Designing a minibinder for an Erysipelothrix DUF4303 protein

How does a small protein grip a surface that mixes exposed backbone, oily side chains and negative charge? The backbone needs hydrogen-bond partners, the oily groups need cover, and the charges are costly to strip of water. That is the problem at this site on a DUF4303 domain-containing protein from Erysipelothrix, where a strand runs beside a helix.

The target sequence: MTVSKRTAVANFKRDLIDAVTTSVKTLLDSEIDIIFNALALEANLETLEITVSMNTEFDFHRKRRYYERNSEETVSIVDLRYSIRDWNYQAIAVIQPMPDNLYEAYYAKKPESYLELLTNTLLEFEESECFIKIPKDSTFLTLAMGTEETIDASFMRYAALKTKREARLNI

The starting binder, 76 residues long: MSALLRRRARRFAALFGMDDAEIVEASSSARPDADGSRRFFSLRLRAPSGGRTLNIAAQQTASGTFIFFLRLPRRR

Predicted starting complex, target first:
């Protein structure tokens, strides 16, 4: 029996927020005096797995200094800052919140709509007590992106959907 | 242990360079929470060459999929 799109979306949001909340709380319980500069939800559109990752400004600068001393090429600060594979707390949780059959039914012909669902879920998480309690520095940002997507595309989607959400709420 | 859990656990281990890992220990439990009972899994994976091990936790969601976490040491 095929679950409705509305139910699939509700399950996706609930399960993904559960994964992010649980993994962030566990990380905060395991670290002392940590301050984060980023949180990312990254979706692989071939496996439909979403990873939760985080980084700190301290770890970013440590990695930047490493590359500056050990690379023959100039490393873009922007490229490094958003290179999740270089982050210190990558893949602290993994979940597939949309089953293959439901993705095929509702999103396979419109993968951008799936990335919008991901981004809207991140925006919803940002309203949670868990998110508010994350120690954050002034550079803190959030990302919701596909693994093969450009960072600019993910930023444009985030900005558009955040604006739309704020307009609906009359903020 | 379900085939889905085993497949997803091995894929999670691959993110940490352990794409050849085998599950060598597994246990499960159910714990009450605010929404009822939730199933938890504790898995140990080992590379066949006897080198690295990986300890992971998994929780089954209300819709039946799995969330995988690395076990992190607790702060005091």
């Amino acid at each position: 029996m095929t679950v409705s799109k509305r139910t699939a979306v509700a399950n996706f949001k609930r399960d993904l927020i559960d994964a992010v909340t649980t993994s962030v709380k566990t990380l905060l319980d395991s670290e002392i005096d940590i301050i984060f500069n980023a949180l990312a939800l990254e979706a692989n559109l071939e496996t439909l797995e979403i990873t939760v990752s985080m980084n700190t400004e301290f770890d970013f600068h440590r990695k930047r200094r490493y590359y500056e001393r050990n690379s023959e090429e100039t490393v873009s600060i922007v490229d490094l800052r958003y290179s999740i594979r270089d982050w210190n707390y990558q893949a602290i949780a993994v979940i597939q919140p949309m089953p293959d059959n439901l993705y095929e039914a509702y999103y396979a012909k419109k993968p951008e709509s799936y990335l919008e669902l991901l981004t809207n879920t991140l925006l919803e998480f940002e309203e949670s007590e868990c998110f508010i309690k994350i120690p954050k520095d002034s550079t803190f940002l959030t990302l919701a992106m596909g693994t093969e997507e450009t960072i600019d595309a993910s930023f444009m989607r985030y900005a558009a959907l955040k604006t739309k959400r704020e307009a609906r709420l009359n903020i | 242990m379900s085939a889905l859990l085993r497949r997803r656990a091995r894929r999670f281990a691959a993110l940490f360079g352990m794409d050849d890992a085998e599950i060598v220990e597994a246990s499960s439990s159910a714990r009450p929470d605010a929404d009822g009972s939730r199933r938890f899994f504790s898995l140990r994976l080992r590379a066949p060459s006897g080198g690295r091990t990986l300890n992971i936790a998994a929780q089954q969601t209300a819709s039946g999929t799995f969330i995988f976490f690395l076990r992190l040491p607790r702060r005091r």

At the start, the binder's fourth strand pairs with the target's backbone at Val94 and rests against the target's helix around Ala19 and Thr22. The binder's first helix reaches the target's Glu49 and Gln96, and its tail lies near the target's Ser30. Every structure and outcome here is computed, and none comes from a binding measurement. Each design mutates the running best, and only improvements are carried forward.

1. Is glycine in place of Arg11 a good idea or a bad one? A bad one: predicted binding drops. Arg11, on the binder's first helix, lies against the target's Thr47 and forms a salt bridge with its Glu49. Glycine keeps neither contact, and its flexibility may also loosen the helix.

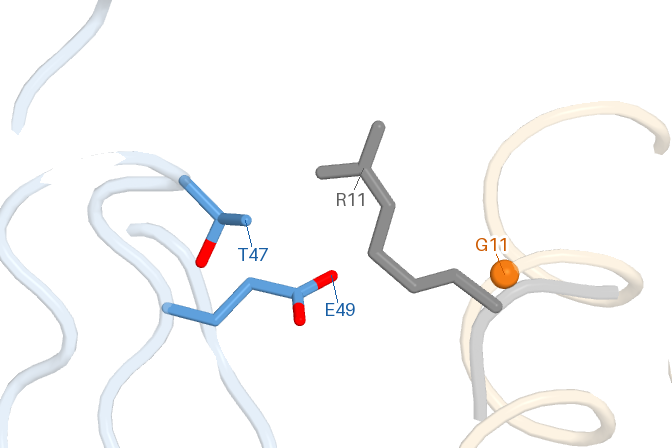
Glycine in place of Arg11, with the old side chain in gray, the new residue in orange and the target's Thr47 and Glu49 in blue. These views use one predicted model apiece and draw its polar contacts as dashes; a bond that most other predictions lack is treated as absent in the text.

2. What is the verdict on glutamate in place of Phe66? Strongly detrimental, by prediction. Phe66, on the fourth strand, only grazes the target's Val94, Ile95 and Gln96, yet the mutant cannot be reliably placed on the target. Such light contacts do not explain the loss. Perhaps a nonpolar side chain here supports the binder's own fold.

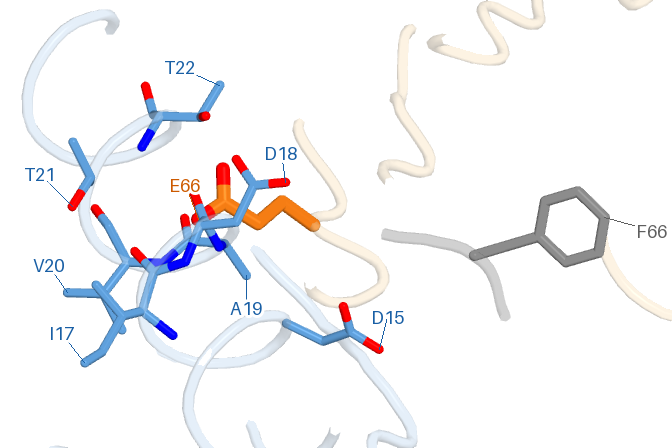
Glutamate in place of Phe66, laid onto the earlier pose, with target residues including Asp15, Asp18, Ala19 and Thr22.

3. Would glutamate in place of Arg11, with asparagine in place of Gln59, be expected to raise or lower binding? Lower it, most likely by a lot. No trustworthy bound arrangement emerges. Gln59, on the third strand, only brushes the target's Thr22, so suspicion falls on the acid now facing the target's Glu49, although the two mutations are not separated.

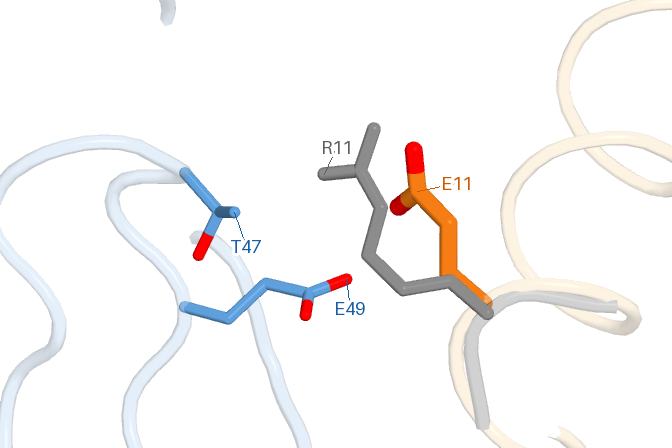
Glutamate in place of Arg11, laid onto the earlier pose, with the target's Thr47 and Glu49.

4. What would you expect from alanine in place of Arg8? Expect much weaker binding. This first-helix arginine hydrogen-bonds to the target's Gln96, and without it the binder's placement becomes uncertain. Alanine suits a helix, so the likelier cause is the loss of a long, positive hydrogen-bond donor near an acidic patch.

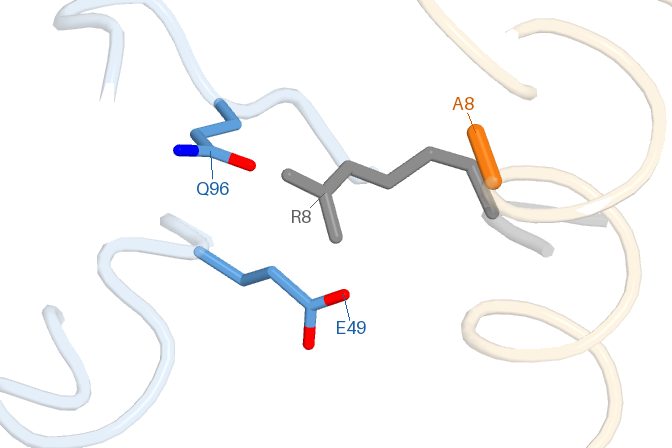
Alanine in place of Arg8, with the target's Glu49 and Gln96.

5. In what direction, if any, would threonine in place of Ile67 move binding? Downward, in the prediction. From the fourth strand, Ile67 nestles against the target's Asp18, Ala19 and Ile95, spanning helix and strand. The mutant has no well-defined docking position. Threonine is similarly branched but smaller and polar, which probably suits this largely nonpolar seam less well.

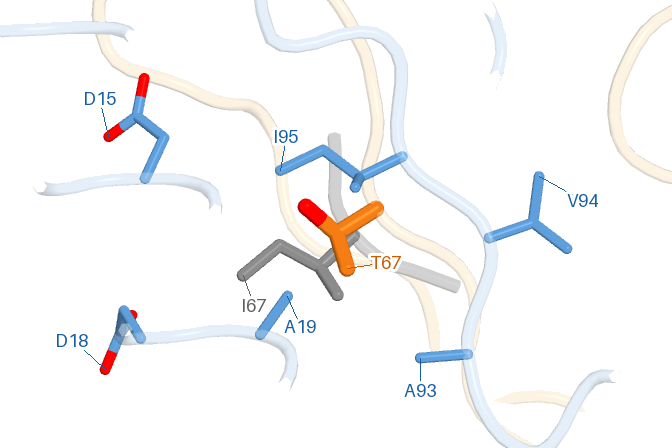
Threonine in place of Ile67, with target residues including Asp18, Ala19 and Ile95.

6. Tyrosine in place of Phe16: good idea or bad? Neither, really, as predicted binding holds steady. Phe16, on the first helix, skims the target's Gln90 and Ala91, and tyrosine adds a hydrogen bond to that alanine's backbone. The binder's Arg11, Leu72 and Arg75 lose some packing, which may cancel the gain. Phenylalanine stays.

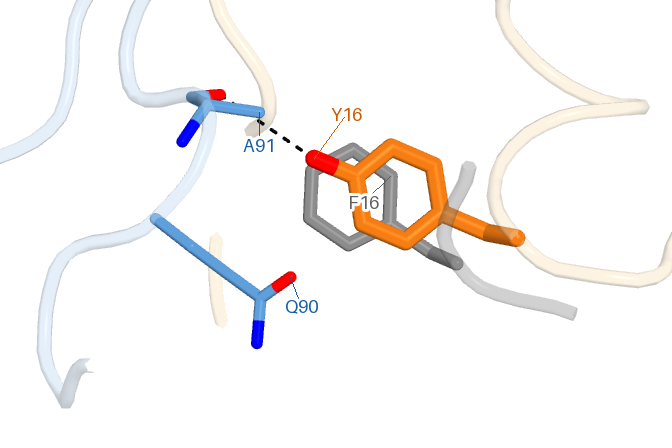
Tyrosine in place of Phe16, with the target's Gln90 and Ala91.

7. What is the verdict on tryptophan in place of Arg75? Neutral, as computed. In the binder's tail, Arg75 shares a backbone hydrogen bond with the target's Asp29 and leans on its Asp29, Ser30 and Ile32. Tryptophan makes no lasting contact, and the binder's Leu72 slips off the target's Leu27. These tail contacts seem to contribute little.

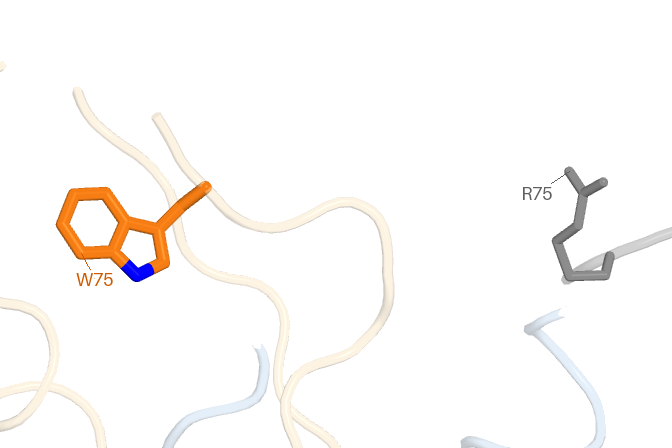
Tryptophan in place of Arg75, with the old binder laid onto the new pose and no target residue near enough to draw.

8. Would leucine in place of Phe68 be expected to raise or lower binding? Raise it, most likely, and this design becomes the running best. Both residues make the same backbone hydrogen bond from the fourth strand to the target's Val94, while the binder's tail sheds some packing. The contacts do not explain the gain, though a smaller side chain may let the strands settle together more easily.

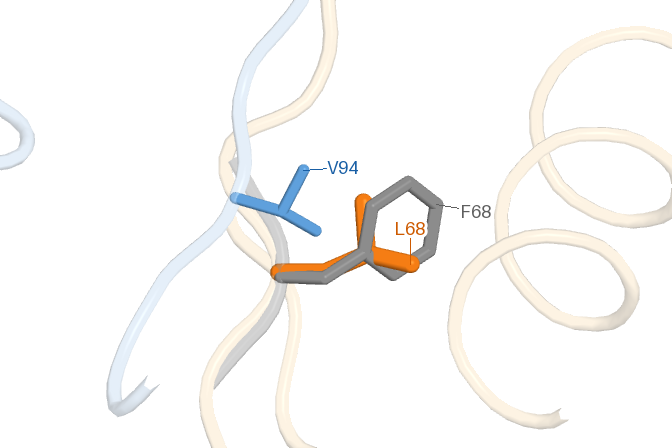
Leucine in place of Phe68, with the target's Val94.

9. What would you expect from valine in place of Arg74? Expect roughly unchanged binding. This tail arginine has only a glancing contact with the target's Asp29, and valine has no consistent partner. There is apparently little to lose or gain, and the mutation is left behind.

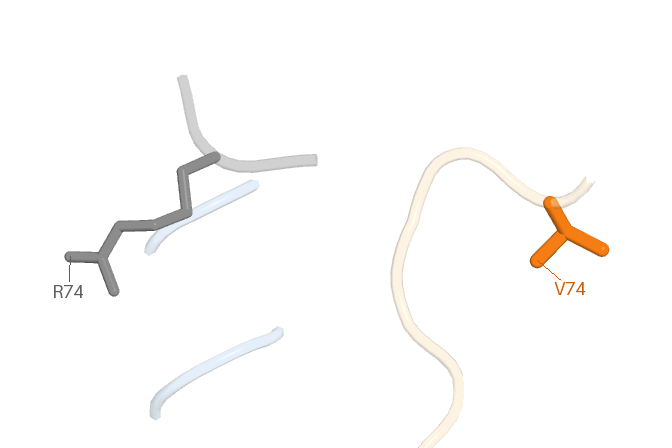
Valine in place of Arg74, with the old binder laid onto the new pose and no target residue within drawing range.

10. Which way, if any, would asparagine in place of Phe66, with leucine in place of Phe69, move binding? Sharply downward, by prediction. Phe69, on the fourth strand, covers the target's Thr22, Ser23 and Ala93, and the double mutant yields no dependable complex. Leucine may fill that space poorly, or a polar residue at 66 may do the damage, as glutamate appears to. This design cannot tell us which.

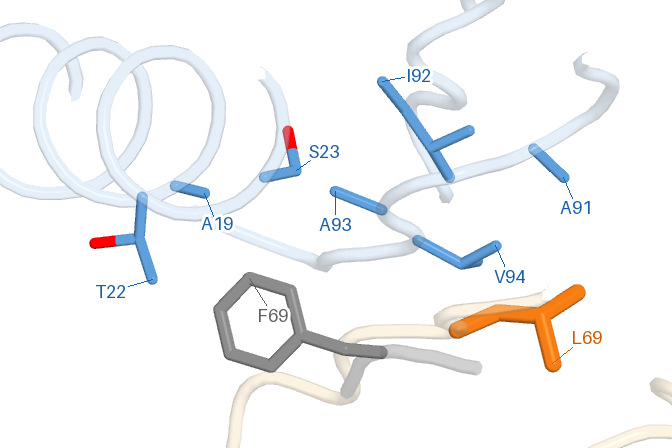
Leucine in place of Phe69, with target residues including Thr22, Ser23 and Ala93.

11. Is tryptophan in place of Leu68 a good idea or a bad one? A bad one: modelled binding falls. Tryptophan keeps the backbone bond to the target's Val94 and adds both packing and a hydrogen bond with its Gln96. However, the binder's Thr65 loses its bond to that glutamine's backbone. The bulky ring may disturb the strands' fit, consistent with leucine also outdoing phenylalanine.

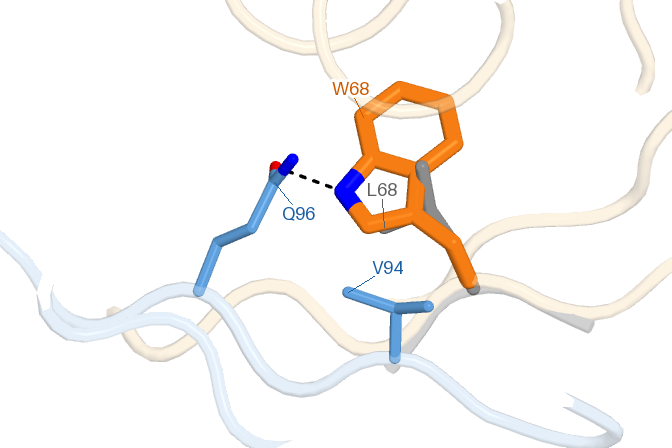
Tryptophan in place of Leu68, with the target's Val94 and Gln96.

12. And the verdict on lysine in place of Arg75? Predicted to be neutral, so arginine stays. In the running best, Arg75 hardly reaches the target's Ser30, whereas lysine forms a backbone-to-backbone hydrogen bond with it. The charge is unchanged, and a bond in a presumably mobile tail may be worth little.

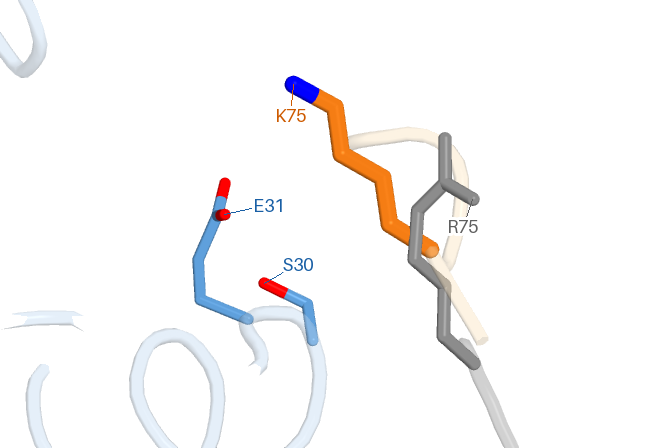
Lysine in place of Arg75, with the target's Ser30 and Glu31.

13. Would methionine in place of Phe66 be expected to raise or lower binding? Raise it, most likely, and Met66 joins Leu68 in the running best. Like phenylalanine, methionine only skims the target's Val94 to Gln96, but contacts shift elsewhere. The binder's Thr65 gains a hydrogen bond to the target's Asp15, and its Leu70 and Arg75 settle against the target's Ile92 and Ser30, respectively. The binder's Thr61 and Ser63 give up some contacts. A flexible side chain that remains nonpolar may let the strand seat better.

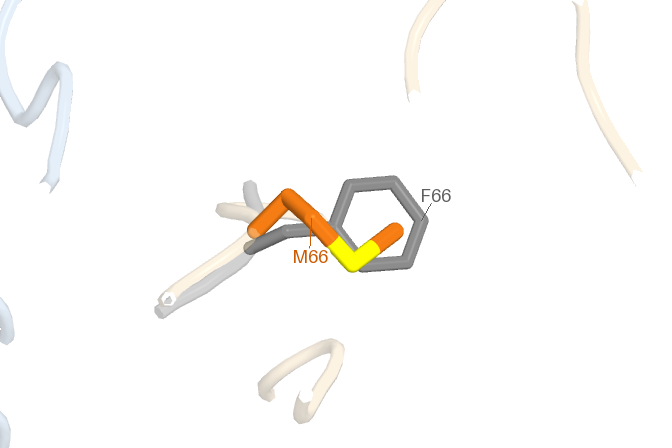
Methionine in place of Phe66, with no target residue close enough to show.

14. What would you expect from valine in place of Phe16, with glutamate in place of Arg75? Expect weaker binding. Valine, like phenylalanine, scarcely meets the target's Gln90 and Ala91. Glutamate loses the arginine's contacts with the target's Ser30, Glu31 and Ile32, and new packing by the binder's Phe12 and Thr61 does not make up the difference. Repulsion from the target's Glu31 is plausible, as is valine's poor fit to a helix, but neither is tested alone.

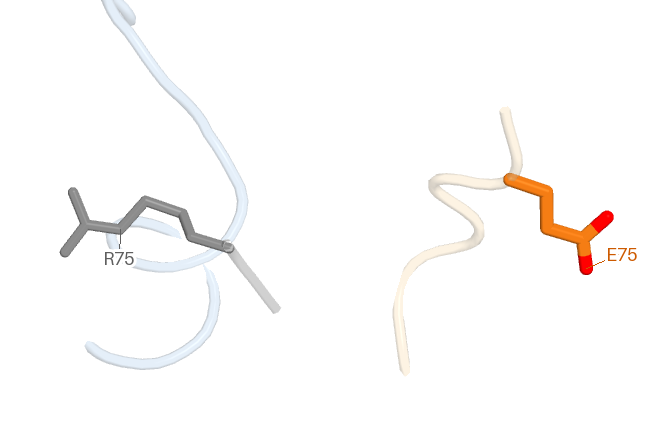
Glutamate in place of Arg75, with the old binder laid onto the new pose and no target residue near enough to draw.

15. In what direction, if any, would histidine in place of Phe16, with proline in place of Arg75, move binding? Upward, in the prediction, and both are kept. Histidine turns a faint contact into packing against the target's Gln90 and Ala91, and hydrogen-bonds to that alanine's backbone. Of the arginine's target partners, proline retains Ser30, and it may stiffen the tail. The binder's Phe12 also gains contact with the target's Ala93. Neither mutation can take the credit alone, especially as tyrosine bonds to the same backbone without a net gain.

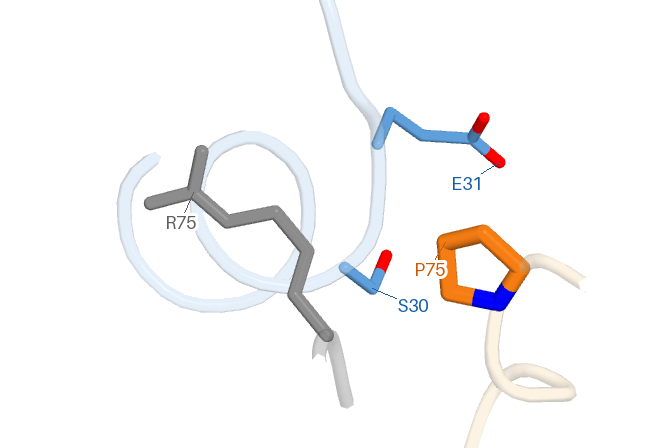
Proline in place of Arg75, with the old binder laid onto the new pose, beside the target's Ser30 and Glu31.

The best design overall carries His16, Met66, Leu68 and Pro75. It is predicted to bind far better than the start, and its interface is modelled with confidence.

Its sequence: MSALLRRRARRFAALHGMDDAEIVEASSSARPDADGSRRFFSLRLRAPSGGRTLNIAAQQTASGTMILFLRLPRPR

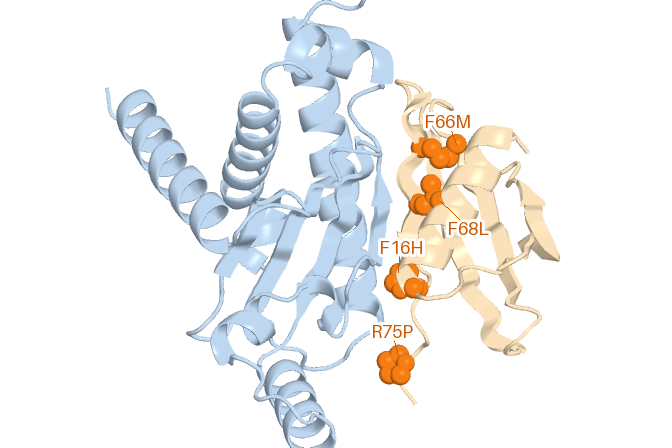
The final complex, with the target in pale blue, the binder in pale orange and the side chains that differ from the start as orange spheres.

What does this target want from a binder? The predictions favor a strand paired with its own, with the binder's Leu68 and Leu70 bonding to the backbone of the target's Val94 and Ile92. Alongside them, the binder's nonpolar Ile67 and Phe69 cover the seam between the target's strand and helix. Methionine at binder position 66 and leucine at 68 fare better than the aromatic rings tried there.

Around that core, the predictions favor arginines at binder positions 8 and 11, both ending up in salt bridges with the target's Glu49. The binder's Phe12 covers the target's strand, its Arg38 pairs with the target's Asp18, and its Ser63 and Thr65 hydrogen-bond to the target's Asp15. His16 and Pro75 are favored as a pair, while the single mutations tried in the tail change little.

The predictions argue against removing the binder's Arg8 or Arg11, putting charge or polarity at 66 or 67, adding bulk at 68, or combining valine at 16 with glutamate at 75. They also caution against chasing an extra hydrogen bond at the expense of the surrounding fit.